Editing a nanobody against a carboxymuconolactone decarboxylase-like protein

The target is a bacterial carboxymuconolactone decarboxylase-like domain-containing protein.

Target sequence: MTSDLFNSDGYQDRQKWDLGAWPEMYDRLKELRMTVFTAEPGLQLNLMVFTIASQAAGCRHCTAHGAYGLANFGVPIAKVQALWEFADSPMFSPRERAALSFAAAAGSTPRSVTPEHHAELRSHFSDAEVRTLLSAASIAGFMNTYNDSLATVTDQASVDWASQYLAPLGWDVGKHVGQRHEQRLQGPPGT

Starting nanobody, numbered sequentially along the chain: QVQLQESGGGLVQAGGSLRLSCAASGSLSNIFAMGWYRQAPGKEREFVATIFINGSTYYADSVKGRFTISRDNAKNTVYLQMNSLKPEDTAVYYCAVIKLGGSNLLPWILYWGQGTQVTVSS

The predicted pose of the binder on its target:
């Protein structure tokens, strides 16, 4: 059958259009992410901003990776699972809520950041920290657009983790499926 | 495939110090970070410390000020200097490597060592 002769999901070019096929850009984005995510106010909050912005944008791929990263960098599973309830959950401080309210607005379509978000950020964060939070949300936007456009295949480790801990909350991998054999073995570059 | 070889665990008195080492070999391109995790009996594995390839470090609150992570890039080795040890630090300590691989720099690929026992007696 013709669909079996090439990728039946219609995303047959996603590996060759993957950012990994452009080494210079791959390296620059790696450096940018490292700079932003390791800056104050700190890795955990920066990744929470990335994750909330990604979820607000509808990027299932980036939401799974952000949440998995939070768990891997020391956020308790219960807090990661409560992330979508940050406004009301007692697990989040007012400082965290200010950042996450901003992230949800920055990632939404249309974007809905307001002067009230600015006021809350100003009351909890230095100017340098606000630039970090803006940058983390912006990296999410970049990655959300790129990965959704390609229907990037989510690696098996992230799918397994998200299926266990996020799927009960309504997450699913959506269109980000494909040849799991190569990604299951190592998650190396897609060749 | 990354191979991790841990060493330096042992028995130590409360208040004492240990230094853990983890040598990485194999396919070392695209390493994003190296770090330490620990698992006490009956508990889930927990994050301890990470050093990123750019030299930045990040610590769990429970070890801040007592533990120091460092790296020797020439030997692809990460160290965990553990000072002021407490009985609560008793655990199997695992080295991990996080590689950026796959599409768009997002997969958090973790490779694990076999673990080394740290026991802190009162």
């Amino acid at each position: 059958m013709t669909s079996d002769l090439f990728n039946s999901d219609g995303y047959q070019d996603r590996q060759k259009w993957d950012l990994g096929a452009w080494p210079e850009m791959y390296d620059r984005l790696k450096e940018l992410r490292m700079t932003v995510f390791t800056a104050e106010p700190g890795l955990q909050l920066n990744l929470m901003v990335f994750t909330i912005a990604s979820q607000a944008a509808g990027c299932r791929h980036c939401t799974a990776h952000g949440a998995y990263g939070l768990a891997n960098f020391g956020v308790p599973i219960a807090k990661v699972q409560a992330l979508w309830e940050f406004a009301d959950s007692p697990m989040f401080s007012p400082r965290e809520r200010a950042a996450l309210s901003f992230a949800a607005a920055a990632g939404s379509t249309p974007r809905s950041v307001t002067p009230e978000h600015h006021a809350e950020l100003r009351s909890h964060f230095s100017d340098a920290e606000v630039r970090t939070l803006l940058s983390a949300a912006s990296i999410a936007g970049f990655m959300n657009t790129y990965n959704d456009s390609l229907a990037t295949v989510t690696d098996q480790a992230s799918v397994d983790w998200a299926s266990q801990y996020l799927a009960p909350l309504g997450w699913d991998v959506g269109k980000h499926v494909g040849q799991r054999h190569e990604q299951r073995l190592q998650g190396p570059p897609g060749t | 495939q990354v191979q991790l070889q841990e060493s330096g665990g042992g028995l130590v008195q409360a208040g004492g110090s240990l230094r853990l080492s983890c040598a990485a070999s194999g396919s070392l391109s695209n390493i994003f970070a190296m770090g330490w995790y620990r698992q006490a009996p009956g508990k889930e594995r927990e994050f301890v410390a990470t050093i990123f390839i750019n030299g930045s470090t990040y610590y769990a609150d429970s070890v801040k000020g007592r533990f120091t992570i460092s790296r020797d890039n020439a030997k692809n080795t990460v160290y965990l200097q553990m000072n002021s040890l407490k009985p609560e630090d008793t655990a199997v300590y695992y080295c991990a490597v996080i590689k950026l691989g796959g599409s768009n720099l997002l997969p958090w690929i973790l490779y694990w060592g076999q673990g080394t026992q740290v026991t802190v007696s009162s």

All structures and binding effects here are computed, so experiments might tell a different story.

Step 1. True or false: Ser103→Arg and Pro107→Ser, both in CDR3, would favor binding over the starting design. Prediction: True. Ser103 hydrogen-bonds to the target's Asp18, while the longer, positive Arg makes a salt bridge there and adds hydrogen bonds to the backbone at Gln15 and Gly20. Position 107 trades the target's His65 for Asp155, and the binder's Asn54 gains a hydrogen bond to the target's Thr38. Either edit could be responsible, and both carry forward in the design to beat, called the reference.

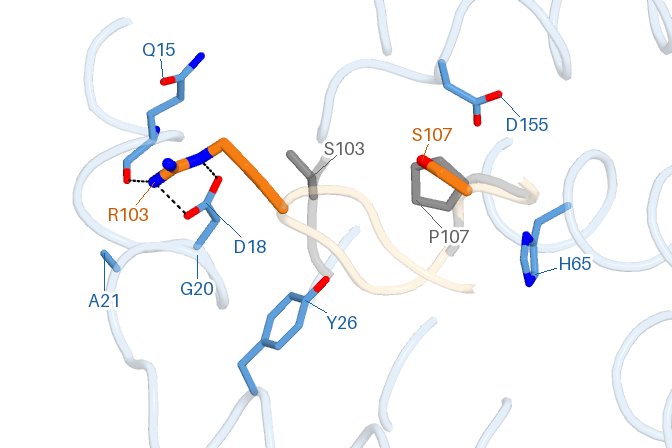
Ser103→Arg and Pro107→Ser near the target's Gln15, Asp18, His65 and Asp155, with old side chains gray, new ones orange and target residues blue. These views use one predicted model apiece and draw its polar contacts as dashes; some don't hold up in repeat predictions, and the text doesn't count them.

Step 2. Could Leu105→Met and Trp108→Thr in CDR3 give the binder a tighter hold? Prediction: No, a looser one. Met keeps most of Leu105's contacts but loses the target's Leu29. Trp108 hydrogen-bonds to the target's His65 and spreads across Tyr68, Gly69 and Phe73, whereas little Thr only grazes Tyr68 and Asn72. Losing the broad ring is a plausible cause, though Met may contribute. Both edits are dropped.

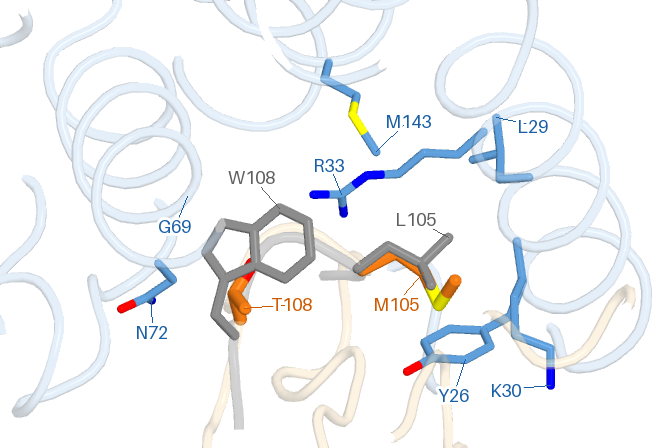
Leu105→Met and Trp108→Thr with the target's Tyr26, Leu29, Gly69 and Asn72.

Step 3. Should I worry that Asn104→Val and Leu105→Tyr in CDR3 might hurt binding? Prediction: Yes, binding is expected to worsen. Val keeps Asn104's contact with the target's Thr152 and adds Asp18 and Tyr146. Tyr, however, leaves Leu105's place among the target's Tyr26, Leu29 and Lys30 for His61 and His65, giving up a backbone hydrogen bond to Arg33. The ring may fit poorly where leucine sits. The reference stays.

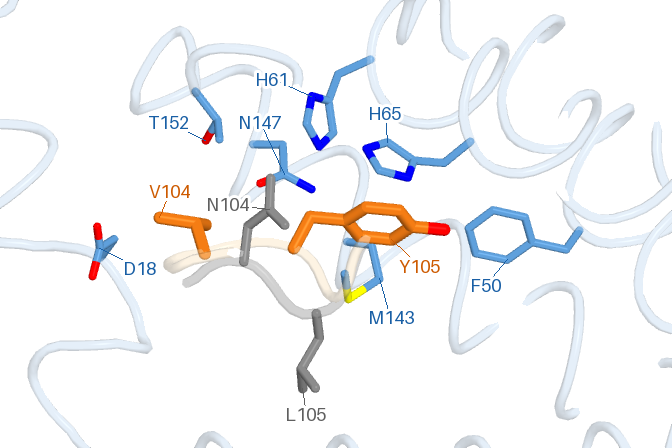
Asn104→Val and Leu105→Tyr beside the target's Asp18, His61, His65 and Thr152.

Step 4. True or false: Ile31→Pro in CDR1 and Asn54→Leu in CDR2 would improve on the reference. Prediction: False; they would weaken binding. Ile31 has no lasting contact, and Pro just brushes the target's Met34. Leu is close to Asn in size, but its hydrocarbon side chain cannot hydrogen-bond to the target's Thr38 and makes only faint contact. The bond from the binder's Asn30 to the target's Lys30 also goes. These polar losses may explain the result, and neither edit is kept.

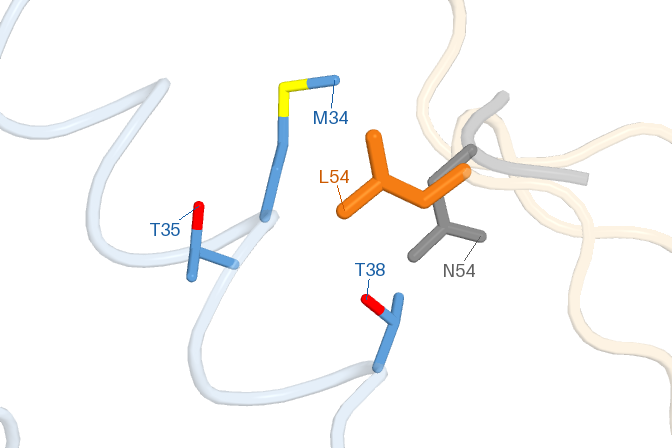
Asn54→Leu next to the target's Met34, Thr35 and Thr38.

Step 5. Could Leu106→Arg and Ser107→Thr in CDR3 strengthen the grip? Prediction: No, the grip loosens. Leu106 rests against the target's His61, His65 and Met143, and Arg retains only the contacts with His65. Thr touches the target's Asp155 just as Ser does. A charged group probably suits this partly greasy spot less well than leucine, although the paired edits leave that uncertain. The reference is unchanged.

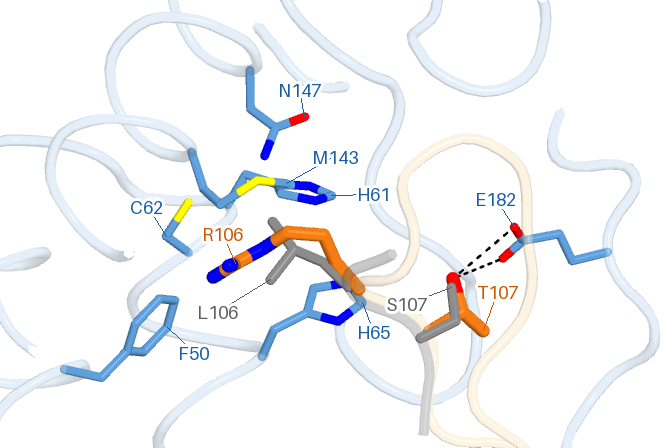
Leu106→Arg and Ser107→Thr near the target's His61, His65 and Met143.

Step 6. Is there reason to fear Tyr58→Phe in CDR2 together with Arg103→Gly in CDR3? Prediction: No, binding seems about the same. Without the hydroxyl, Phe58 loses a hydrogen bond to the target's Gln44 but still leans on it. Gly103 gives up the salt bridge to the target's Asp18 and the bonds to Gln15 and Gly20, while the binder's Asn104 picks up the target's Tyr146 and Asn147. Either Arg matters less than its contacts suggest or other changes compensate. The pair is not adopted.

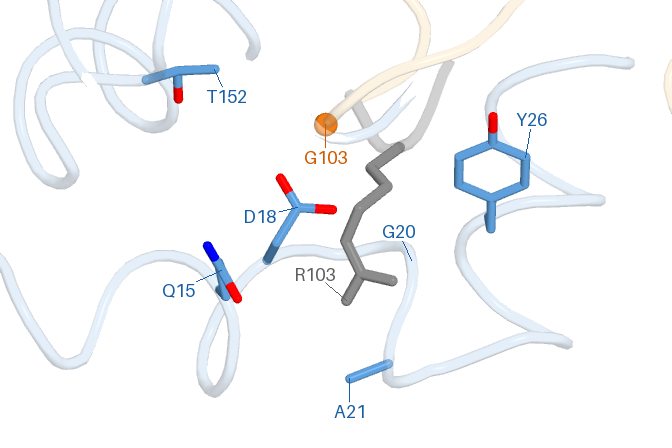
Arg103→Gly with the target's Gln15, Asp18 and Gly20.

Step 7. True or false: Ile31→Val in CDR1 and Asn54→Gln in CDR2 would help binding. Prediction: False; binding is essentially unaffected. Val31 adds only a glancing touch on the target's Met34. Gln54 carries the same amide as Asn on a longer arm and preserves the hydrogen bond to the target's Thr38. Set beside step 4, this suggests that the polar group matters more than its exact reach. The reference stands.

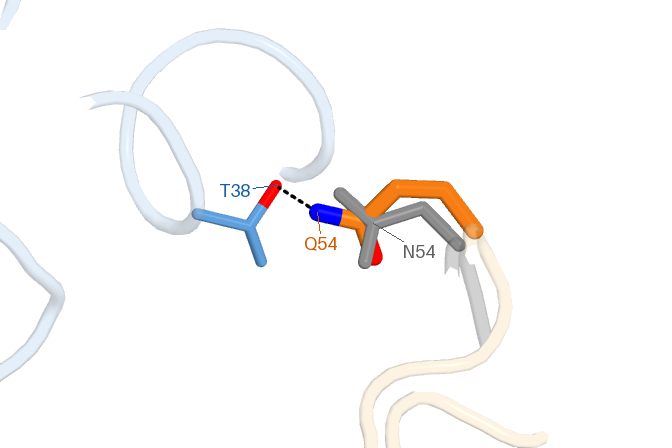
Asn54→Gln beside the target's Thr38.

Step 8. Could Leu100→Asp and Gly102→Pro in CDR3 make the binder hold on more firmly? Prediction: Yes, a firmer hold. Leu100 merely lies against the target's Arg33, whereas negative Asp forms a salt bridge with it and also contacts Lys30. Proline has no backbone NH, and position 102 loses its hydrogen bond to the target's Tyr26, but the binder's Gly101 now makes one. Charge pairing and a stiffer loop could each help. Both edits enter the reference.

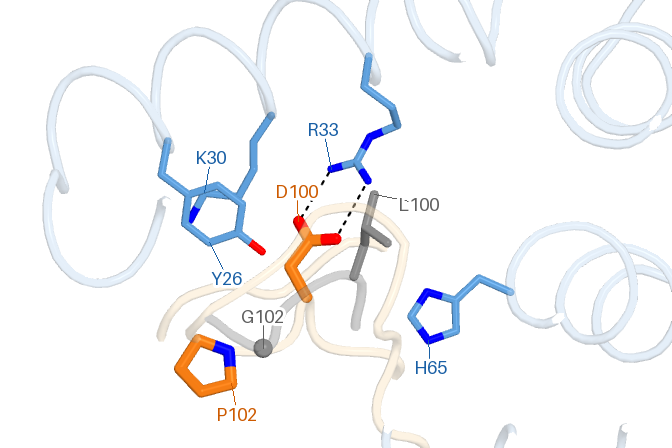
Leu100→Asp and Gly102→Pro near the target's Tyr26, Lys30 and Arg33.

Step 9. Should I be concerned about Asn54→Met in CDR2 and Arg103→Gln in CDR3? Prediction: Yes, modelled binding gets weaker. Met54 keeps contact with the target's Met34 but cannot replace the hydrogen bond to Thr38. Neutral Gln103 loses the salt bridge and only skims the target's Gln15 and Asp18. Since removing Arg103 is tolerated in step 6 and another hydrophobic residue at 54 fares poorly in step 4, suspicion leans toward Met. Both are discarded.

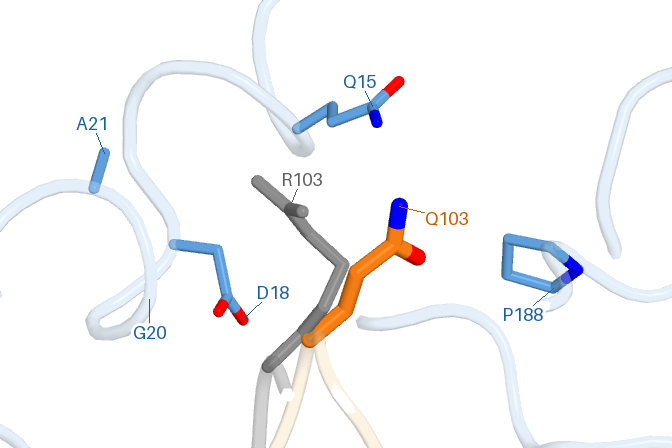
Arg103→Gln with the target's Gln15 and Asp18.

Step 10. True or false: Phe32→Trp in CDR1 and Ile109→Tyr in CDR3 would bind better than the reference. Prediction: False; binding hardly changes. Trp32 keeps the target's Arg33 and Met34 but loses Phe73. Tyr109 reaches the target's Asp155, where Ile has no consistent partner. Elsewhere, hydrogen bonds both appear and vanish, so the larger rings seem to reshuffle contacts without net benefit. Neither carries forward.

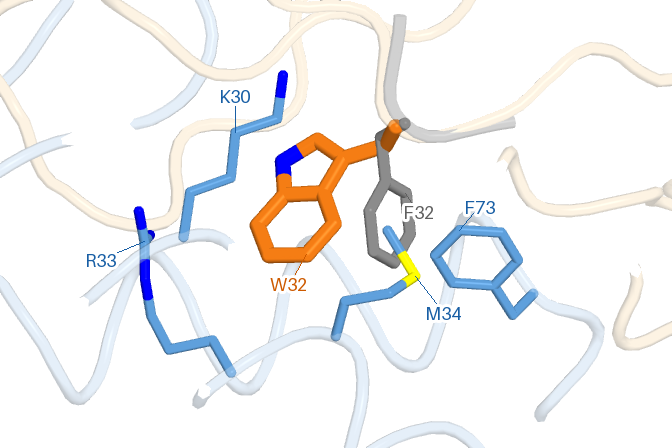
Phe32→Trp among the target's Arg33, Met34 and Phe73.

Step 11. Could Thr50→Asn in CDR2 and Ser107→Gly in CDR3 tighten the interaction? Prediction: No, it stays similar. Thr50 sits against the target's Phe73, which the more polar Asn scarcely meets. Ser107 is by now only lightly touching the target's His65 and Asp155, and Gly keeps a faint contact with His65. Neither original side chain appears essential, and the reference remains.

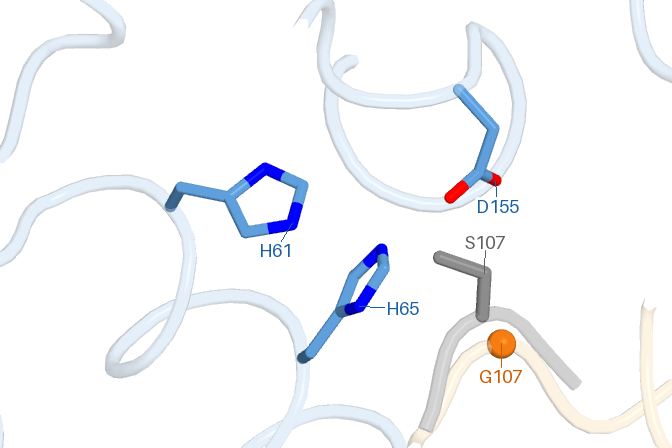
Ser107→Gly near the target's His65 and Asp155.

Step 12. Might Tyr58→Phe in CDR2 with Arg103→Ser in CDR3 spoil binding? Prediction: No, they seem to leave it alone. Phe58 again stays against the target's Gln44 without the hydrogen bond. Ser103, the starting residue, replaces the salt bridge to the target's Asp18 with a hydrogen bond and lets go of Gln15. Arg again looks replaceable, though Phe58 accompanies both neutral results and could mask a cost. The edits are set aside.

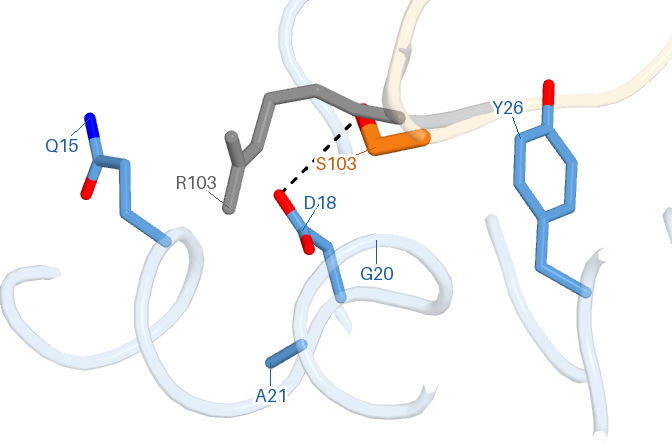
Arg103→Ser beside the target's Gln15 and Asp18.

Step 13. True or false: Thr50→Lys in CDR2 and Leu105→Tyr in CDR3 would favor binding. Prediction: False; binding is expected to be far worse. The complex cannot be modelled reliably, so there are no new contacts to interpret. In the reference, Thr50 meets the target's Phe73, and Leu105 nestles among Tyr26, Leu29, Lys30, Arg33 and Met143. A long, charged chain beside Phe73 could be costly, as could a bulky ring at 105, echoing step 3. Both are rejected.

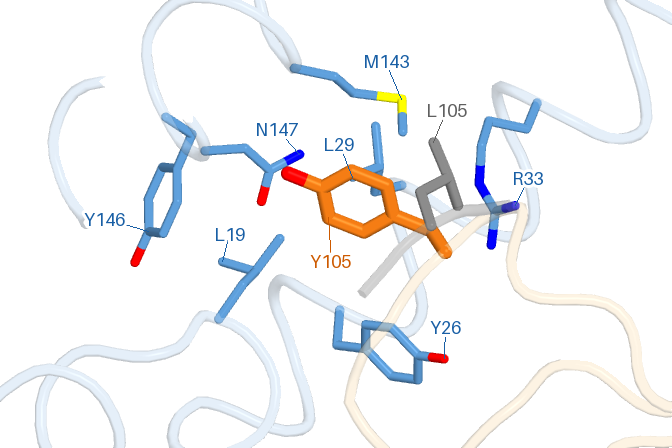
Leu105→Tyr in a low-confidence model, with the target's Tyr26, Leu29, Arg33 and Met143.

Step 14. Could Ser56→Pro in CDR2 and Asn104→Asp in CDR3 improve the hold? Prediction: No, it is much the same. Pro56 touches the target's Thr38 as Ser does. Asp104 retains the hydrogen bonds to the target's Tyr26 and Asn147 and adds bonds to His61 and His65. The contacts do not explain the lack of gain, though stripping water from a charged group may offset the new bonds. The reference holds.

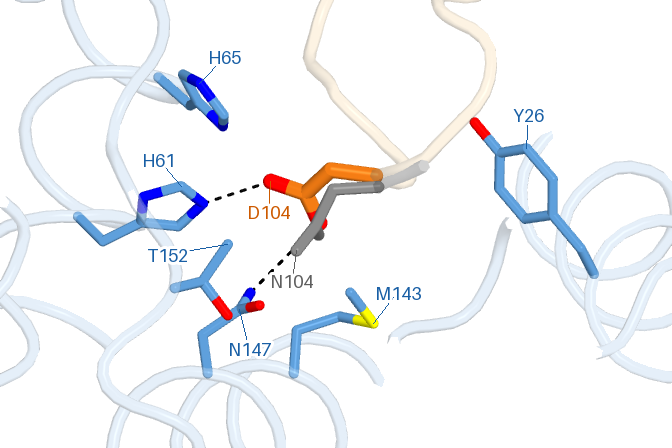
Asn104→Asp with the target's Tyr26, His61, His65 and Asn147.

Step 15. Should I worry that Phe52→His and Tyr58→Phe, both in CDR2, might damage binding? Prediction: No, they should enhance it. Phe52 contacts the target's Met34, Thr38 and Leu43, while the smaller His keeps only Thr38. Phe58 moves from the target's Gln44 onto Thr38, Gly42 and Leu43, a shift absent in steps 6 and 12. Perhaps His makes room for that ring to settle on a less polar surface, so the edits may work as a pair. Both are kept.

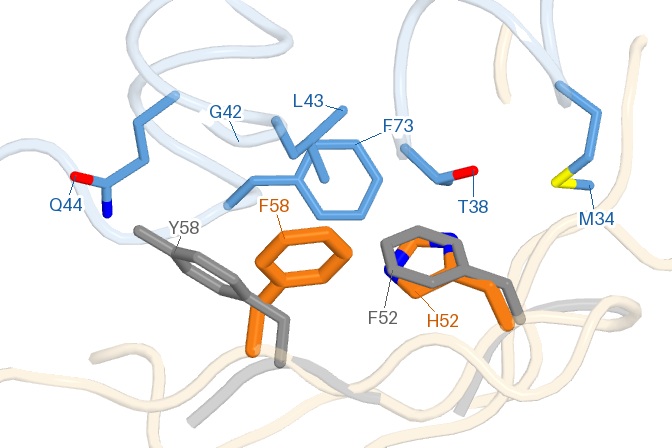
Phe52→His and Tyr58→Phe around the target's Thr38, Gly42, Leu43 and Gln44.

The best design combines Phe52→His, Tyr58→Phe, Leu100→Asp, Gly102→Pro, Ser103→Arg and Pro107→Ser. It is predicted to bind far better than the starting nanobody, with a confidently modelled interface.

Final sequence: QVQLQESGGGLVQAGGSLRLSCAASGSLSNIFAMGWYRQAPGKEREFVATIHINGSTFYADSVKGRFTISRDNAKNTVYLQMNSLKPEDTAVYYCAVIKDGPRNLLSWILYWGQGTQVTVSS

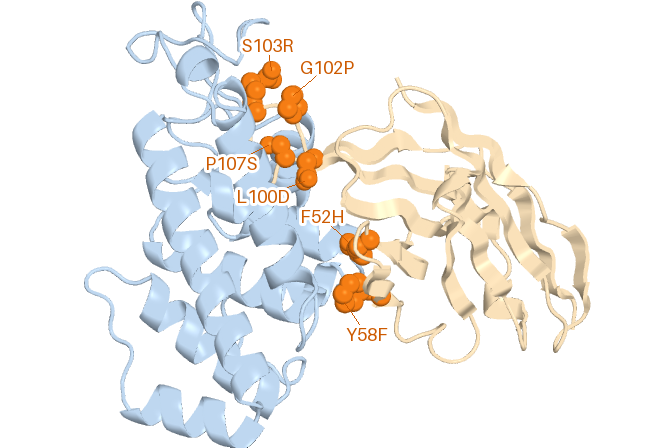
The final complex, with the target pale blue, the binder pale orange and side chains that differ from the start as orange spheres.

What does this target want? With every edit tested in a pair, single-position preferences are inferences, but the predictions favor a hydrophobic core in CDR3. The binder's Leu105 sits by the target's Tyr26, Leu29 and Met143, its Leu106 by Phe37, Phe50 and His65, and its Trp108 by Leu47, Gly69 and Phe73.

Around that core, they favor acidic Asp100 facing the target's Lys30 and Arg33, accompanied by Pro102, and Asn or Asp at 104 for hydrogen bonding. Arg103 pairs with the target's Asp18 but seems replaceable by Ser or Gly, and Ser or Gly serves at 107. In CDR2, they favor an amide at 54 to bond with the target's Thr38, plus His52 and Phe58 together.

The changes to avoid, each part of a pair with weaker predicted binding, are Tyr or Met at 105, Arg at 106, shrinking Trp108, hydrophobic residues at 54, and Lys at 50.